User: The target is Surface-adhesin protein E-like domain-containing protein: MKKNKLKNFLFIGTLIFSPPTYAEFVWVHFSHNKVATFFYDPSTLKENKHFKDILILANYTKPNRSGEHSVIVKQKFDCKRARYKIMRLESHALKNGKGPVITEYPGQKQWRPVVSSTPDSDLLKIICLK

The starting antibody Fv, numbered sequentially along each chain, is: VH: QVQLKESGPGLVAPSQSLSITCTVSGFSLTSYPVSWIRQPPGKGLEWLGVIISSGYKYYNSAFLSRLSISKDNSKSQVFLKMNSLQTDDTAIYYCVRISGPPMDVWGAGTTVTVSS VL: DVLMTQTPLSLPVSLGDQASISCRSSQSFDDPYLLPTLEWYLQKPGQSPQLLIYKISDRFSGVPDRFSGSGSGTDFTLKINRVEAEDLGLYYCFQTGIYTETFGGGTKLEIK

The two are predicted to dock like this:
């Protein structure tokens, strides 16, 4: 029996057979700052009157001290009053929301104003047009 | 059962290099970052740097030119190396685990004295 | 780098008093995407520091409810409702940002 073929077959089969636990995300770039690049998935947009729910991905340039490389945020926008709140946040060890979850952040009760020249203001302009 | 134990040289001459080993037990270095912190005699805590699970390293900018952190995951060891020691590098040196509540478990520390 | 200014440097109290320790950062903590946070540590005489508060206001396991943390932006406070003898020692705030970590200068909580 050839050792290398058996190890390669088992290793390849293990890596390939790992199905995704989420629907495919289509991350569209919308903003950046000095430490992160920001994306949203248009297919996750949910609308209820002037409220918009959307998934946001932030990819850090390099992992932080807790080993976090990206965060996925479910965020609600109030398009009428130009404010938002975080409904859920989870951080991940790899970019693009990949790898183990490191931090989970429960939803906020308070609204935050959308401040100009921020990633939130860039996304507000995109999803609140109408 | 989570423990961190520092082992260092005790006494070091000025201009020499410091090497401290942090041996960990009860957790894996592939799952948890480890920070280094020092405390000079009669002074406050000073963060030196961190090595995270993936092997990325971050240093306090004041030490960037002379500080190195590394690890051996299979030996459960984290290493601190500091060059060009001066007498004001005399301190207790701690290694500390970072977890969900960060810096949750501290070693007992090892005293390093820099003196001729 | 973030500078953390901690006051007072020394805080003499009687047992049973309320104590309040302040920590001020040179940079704001208001960007939730960067996961900035503030922690409080106690170092009792002859011991390693121990975690009291993380995420500004969350008590670590086993920390009595007489300890509370609060604050936002640049200003943070640790309160001890009724000081007990076991609470005496050196208190440190610790700011973590995306790539920077900084201790405050420390506050000695001691008997009058």
């Amino acid at each position: 029996m050839k050792k290398n073929k058996l190890k390669n077959f088992l290793f390849i089969g293990t890596l390939i057979f790992s199905p995704p636990t989420y629907a495919e995300f289509v991350w569209v770039h919308f903003s950046h700052n000095k430490v992160a690049t920001f994306f949203y998935d248009p297919s996750t947009l949910k609308e209820n009157k002037h409220f918009k729910d959307i998934l946001i991905l932030a990819n850090y340039t390099k992992p932080n001290r807790s080993g976090e490389h990206s965060v996925i945020v479910k965020q609600k926008f109030d398009c009428k009053r130009a404010r938002y709140k975080i409904m859920r946040l989870e951080s991940h060890a790899l970019k693009n929301g990949k790898g183990p979850v490191i931090t989970e952040y429960p939803g906020q009760k308070q609204w935050r104003p959308v401040v100009s020249s921020t990633p939130d203001s860039d996304l507000l302009k995109i999803i609140c047009l109408k | 059962q989570v423990q961190l134990k520092e082992s260092g040289p005790g006494l070091v001459a000025p201009s020499q290099s410091l090497s401290i080993t942090c041996t960990v037990s009860g957790f894996s270095l592939t799952s948890y970052p480890v920070s280094w912190i020092r405390q000079p005699p009669g002074k406050g805590l000073e963060w030196l740097g961190v090595i995270i699970s993936s092997g990325y390293k971050y240093y306090n900018s004041a030490f960037l030119s002379r500080l190195s952190i590394s690890k051996d995951n299979s030996k459960s060891q984290v290493f601190l190396k500091m060059n060009s020691l001066q007498t004001d590098d005399t301190a207790i040196y701690y290694c500390v685990r970072i977890s969900g509540p960060p810096m949750d478990v501290w070693g007992a520390g090892t005293t390093v004295t820099v003196s001729s | 780098d973030v500078l953390m200014t901690q006051t007072p440097l020394s805080l003499p109290v009687s047992l049973g008093d309320q104590a309040s320790i302040s920590c001020r950062s040179s940079q704001s903590f208001d960007d939730p995407y960067l996961l900035p946070t503030l922690e409080w540590y106690l170092q009792k005489p002859g011991q390693s520091p121990q975690l009291l508060i993380y995420k500004i206001s969350d008590r670590f396991s086993g920390v009595p409810d007489r300890f509370s943390g609060s604050g936002s932006g640049t200003d943070f406070t640790l309160k001890i409702n009724r000081v007990e003898a076991e609470d005496l020692g050196l208190y440190y705030c610790f700011q973590t940002g995306i790539y920077t970590e900084t201790f405050g200068g420390g506050t000695k909580l001691e008997i009058k």

Expert: All structures and binding outcomes here are computed predictions, not measurements.

User: The first round makes heavy-chain I52V and Y58H and light-chain P32D. On the target, I52 touches P63, R65 and G67, Y58 touches K62 and P63, and P32 touches I86 and R112. Is this expected to enhance or reduce affinity?

Expert: It is expected to do neither, so the start remains the reference. Light-chain D32 bonds to target Q108 and R112, perhaps offsetting lost packing on target P63 and a lost salt bridge to target R65.

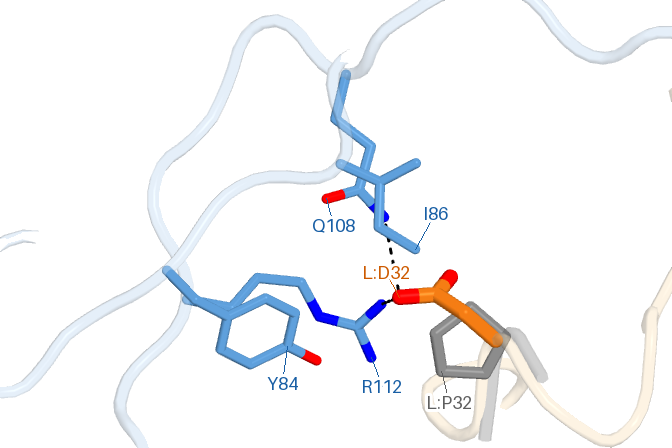
Light-chain P32D, old side chain gray and new orange, is shown with target Y84, I86, Q108 and R112 in blue. The close-ups each come from a single predicted structure, whose polar contacts are dashed; a bond that most other predictions lack is treated as absent in the text.

User: Heavy-chain Y56 rests against target P63. Does Y56F, with light-chain P32G, weaken or strengthen the grip?

Expert: Neither; the predicted grip is essentially unchanged. Heavy-chain F56 meets target K62 and P63, suggesting the hydroxyl is dispensable. Glycine gives up packing, but a new salt bridge between light-chain D30 and target R112 may compensate.

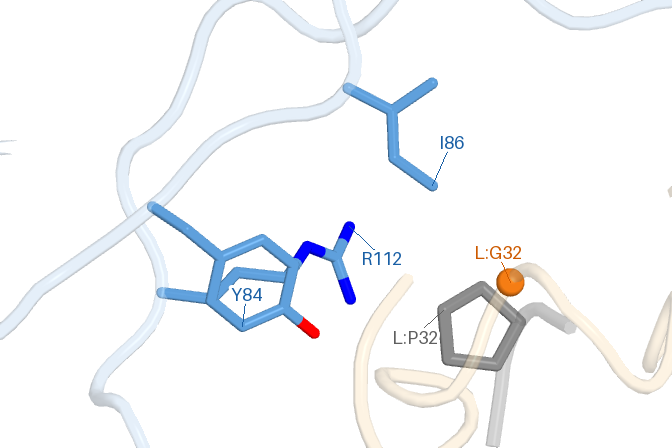
Light-chain P32G is shown with target Y84, I86 and R112.

User: Heavy-chain Y58 hydrogen-bonds to the target's P63 backbone, while light-chain D31 has no lasting contact. Would ordering Y58N with D31G give me a better binder?

Expert: No, an equivalent one is predicted. Heavy-chain N58 only grazes target K62, and heavy-chain P102 now meets target R65. The tyrosine seems replaceable here.

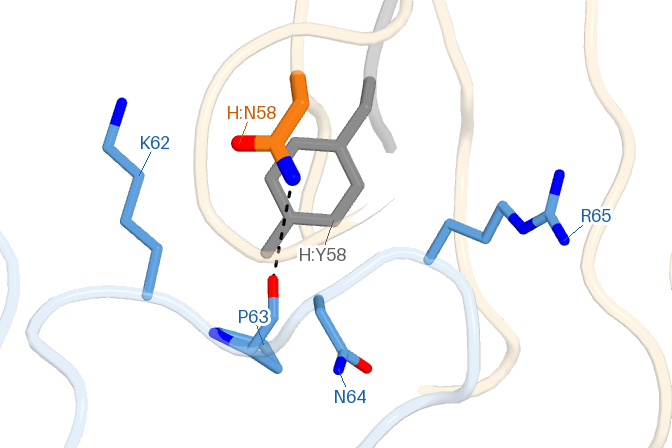
Heavy-chain Y58N is shown with target K62, P63, N64 and R65.

User: Light-chain Y33 sits against target F38, V73 and D120 and hydrogen-bonds to target Y60, Q75 and D120. Light-chain D30 bonds through its backbone to target R112. Is the D30I, Y33N variant tighter or looser than the reference?

Expert: Looser, as modelled. Light-chain I30 loses contact, and N33 only brushes the pocket. Asparagine is probably too small and polar to replace the ring, though neither mutation is isolated.

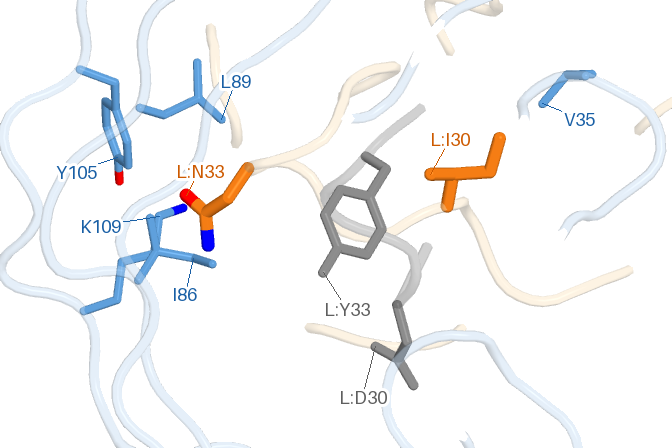
Light-chain Y33N and D30I are shown with target V35, I86 and L89, the old binder overlaid on the new pose.

User: Light-chain L35 lies against target E68, V71 and L89. Should light-chain L35V and D30Y with heavy-chain I52G enhance or reduce affinity?

Expert: A large reduction is expected. No reliable pose emerges, so contacts cannot explain it. Trimming hydrophobic side chains on both chains is one possible cause.

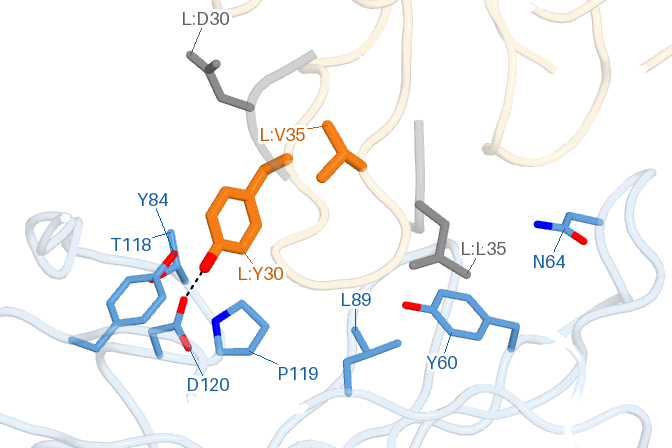
Light-chain L35V and D30Y are shown with target Y60, Y84, L89 and D120.

User: Heavy-chain P33 touches target S66, and light-chain I98 touches target V35 and Y60. Do P33L and I98T weaken or strengthen the grip?

Expert: They are predicted to weaken it. The binder's placement is uncertain. Threonine may suit that hydrophobic patch poorly, or leucine may crowd the target loop.

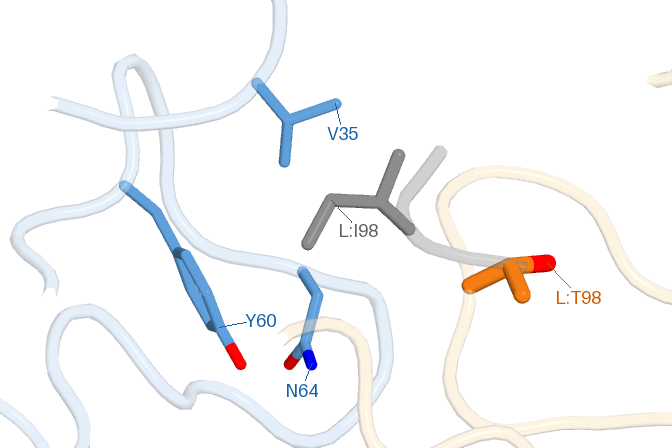
Light-chain I98T is shown with target V35, Y60 and N64.

User: Light-chain T100 has no stable target contact. Would ordering light-chain T100Y, Y33V and I98M give me a better binder?

Expert: No, a far worse one is predicted, with no dependable pose to inspect. Removing the pocket-filling tyrosine is a plausible cause, but the other mutations could contribute.

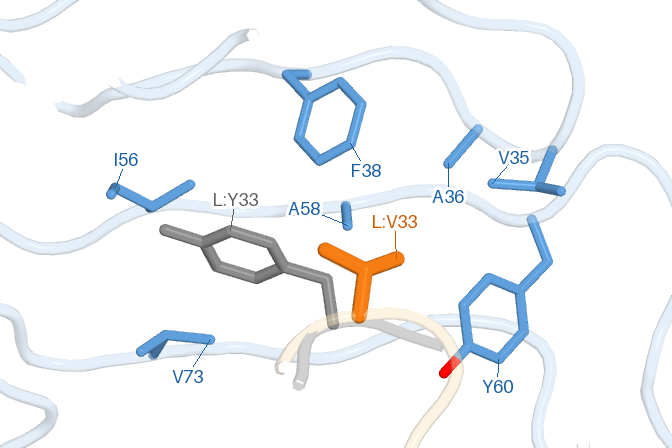
Light-chain Y33V is shown with target F38, I56, A58, Y60 and V73.

User: Light-chain Y33R and L35V change the residues touching target V73 and V71. Is this variant tighter or looser than the reference?

Expert: Predicted to be looser. Its geometry is unresolved, but a charged arginine and a shorter valine may both fit this largely hydrophobic face poorly.

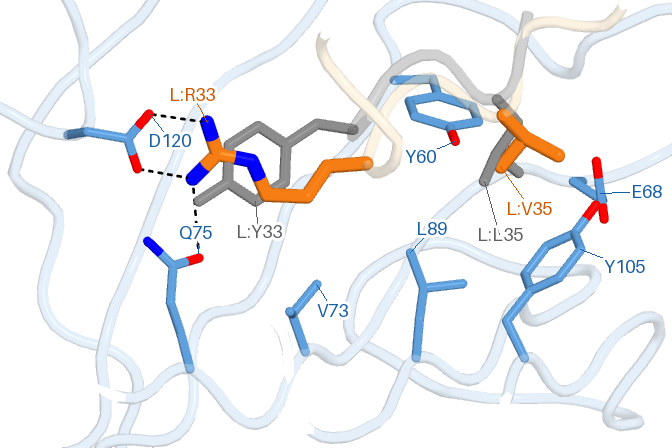
Light-chain Y33R and L35V are shown with target Y60, V73, Q75 and L89.

User: Light-chain Y99 touches target V35, K62 and N64. Is Y99D with heavy-chain P33N expected to enhance or reduce affinity?

Expert: Neither is expected, and the start is still the reference. Light-chain D99 keeps little contact, while heavy-chain N33 hydrogen-bonds to the target's R65 backbone. Gain and loss may cancel.

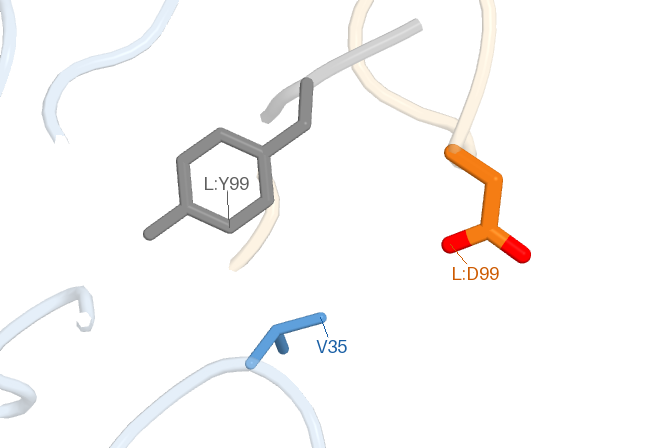
Light-chain Y99D is shown with target V35, the old binder overlaid on the new pose.

User: Heavy-chain V50 touches target R65, while light-chain T96 has no consistent contact. Do V50L and T96S weaken or strengthen the grip?

Expert: They greatly strengthen the predicted grip, and both enter the reference. Light-chain S96 lies against target R65 and hydrogen-bonds to it, while heavy-chain L50 only skims it. The smaller serine may let the arginine settle beside its hydroxyl, though this round cannot separate the mutations.

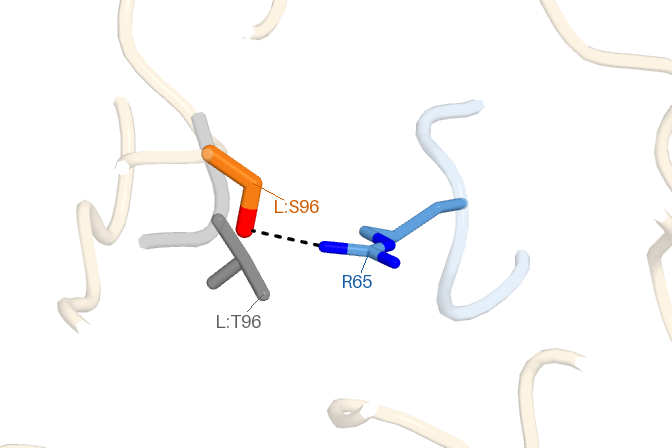
Light-chain T96S is shown with target R65.

User: Heavy-chain P33 and L50 now only graze target R65, and heavy-chain Y32 holds no contact. Would ordering Y32S, P33N and L50V give me a better binder?

Expert: No, an equivalent one is predicted, so the reference stays. Heavy-chain N33 and Y58 bond to the target's R65 backbone, but Y58 gives up its bond to target P63, possibly an even trade. Restoring valine is tolerated, hinting that light-chain S96 matters more than heavy-chain L50.

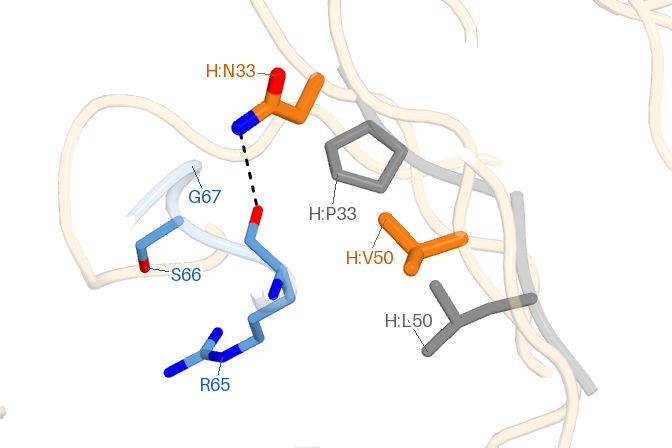
Heavy-chain P33N and L50V are shown with target R65, S66 and G67.

User: Light-chain F29 makes no persistent contact. Is F29L with heavy-chain P33N tighter or looser than the reference?

Expert: Tighter in the prediction, so both carry forward. Heavy-chain N33 again bonds to the target's R65 backbone, which proline's side chain cannot do, although light-chain E39 and S96 lose polar contacts with that arginine. Light-chain L29 has no steady partner. Since earlier P33N combinations are neutral, any benefit seems to depend on context.

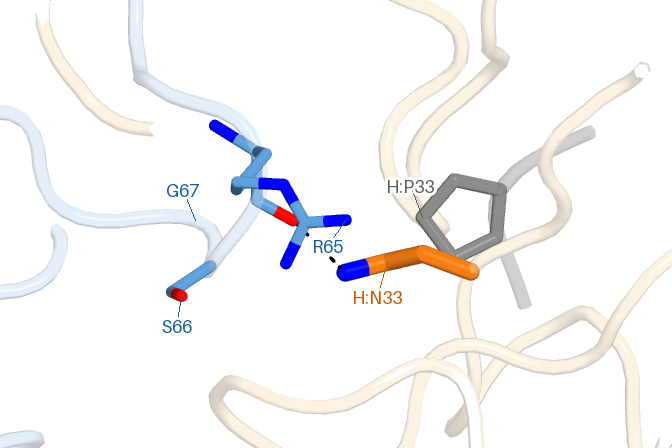
Heavy-chain P33N is shown with target R65, S66 and G67.

User: Light-chain L34 touches target V35, and heavy-chain L50 now rests on target R65. Should light-chain L34E with heavy-chain Y32S and L50V enhance or reduce affinity?

Expert: They are expected to enhance it, and all three join the reference. Neither light-chain E34 nor heavy-chain S32 holds a contact. On the heavy chain, V50 still meets target R65, Y58 shifts its backbone partner from target P63 to R65, and Y56 reaches target H69. The benefit may be indirect, as the mutated residues' own contacts do not explain it.

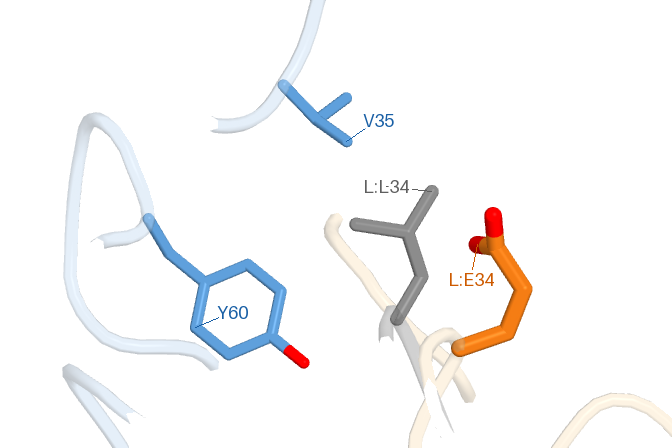
Light-chain L34E is shown with target V35 and Y60.

User: Heavy-chain Y56 touches target P63 and H69, and light-chain L35 touches target Y60, E68 and V71. Do Y56K and L35T weaken or strengthen the grip?

Expert: They sharply weaken the modelled grip, leaving no trustworthy pose. Both put polar side chains at packing positions, which may be the cause.

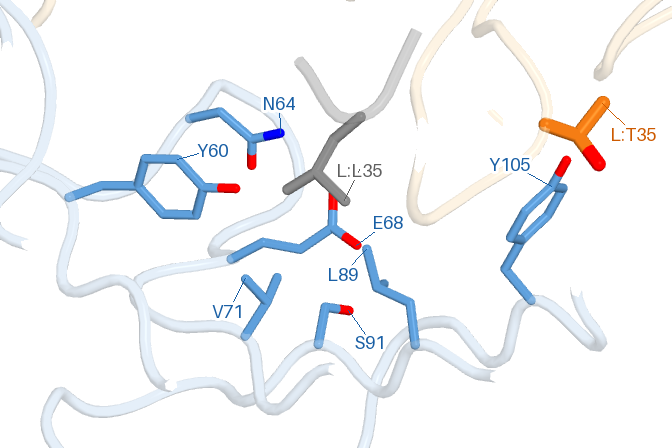
Light-chain L35T is shown with target Y60, E68 and V71, the variant overlaid on the earlier design's pose.

User: Would ordering heavy-chain V50Q, beside target R65, with light-chain L35V give me a better binder?

Expert: No, a far worse one is predicted. Heavy-chain Q50 adds a bond to the target's R65 backbone, but light-chain V35 meets target T103 instead of Y60, E68 and V71. Losing leucine's reach probably hurts, although glutamine may carry its own cost.

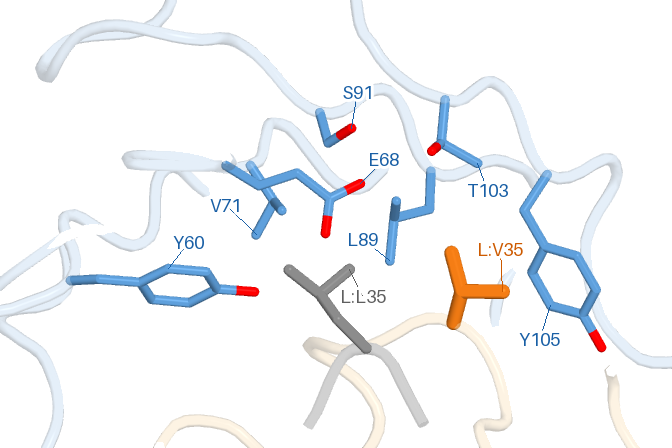
Light-chain L35V is shown with target Y60, E68, V71 and T103.

User: Which design is best overall?

Expert: The one carrying heavy-chain Y32S and P33N with light-chain F29L, L34E and T96S. It is predicted to bind far better than the start, with a confidently modelled interface: VH: QVQLKESGPGLVAPSQSLSITCTVSGFSLTSSNVSWIRQPPGKGLEWLGVIISSGYKYYNSAFLSRLSISKDNSKSQVFLKMNSLQTDDTAIYYCVRISGPPMDVWGAGTTVTVSS VL: DVLMTQTPLSLPVSLGDQASISCRSSQSLDDPYELPTLEWYLQKPGQSPQLLIYKISDRFSGVPDRFSGSGSGTDFTLKINRVEAEDLGLYYCFQSGIYTETFGGGTKLEIK

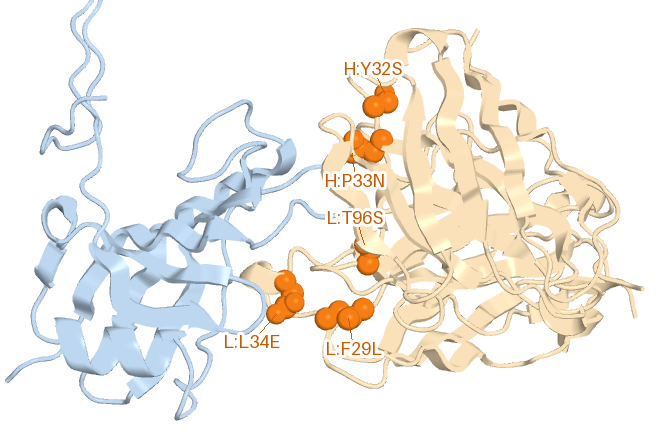
The final complex shows the target in pale blue, the binder in pale orange and the mutated side chains as orange spheres.

User: What does this target want from a binder?

Expert: The predictions favor hydrophobic packing on its strands. Light-chain Y33 supplies an aromatic ring against target F38, I56, A58, V71, V73 and I86, plus a hydrogen bond to target Q75. Light-chain L35 and I98 add aliphatic packing around target Y60.

They also favor surrounding target R65, with a small hydroxyl at light-chain S96, a salt bridge from light-chain E39, packing from heavy-chain V50 and I52, and bonds to its backbone from heavy-chain N33 and Y58. All appear in the final model.

Light-chain P32 and Y99 and heavy-chain Y58 seem more forgiving. Avoid replacing light-chain Y33 or I98, or shortening light-chain L35: every such variant is predicted to bind worse, though each also carries other mutations.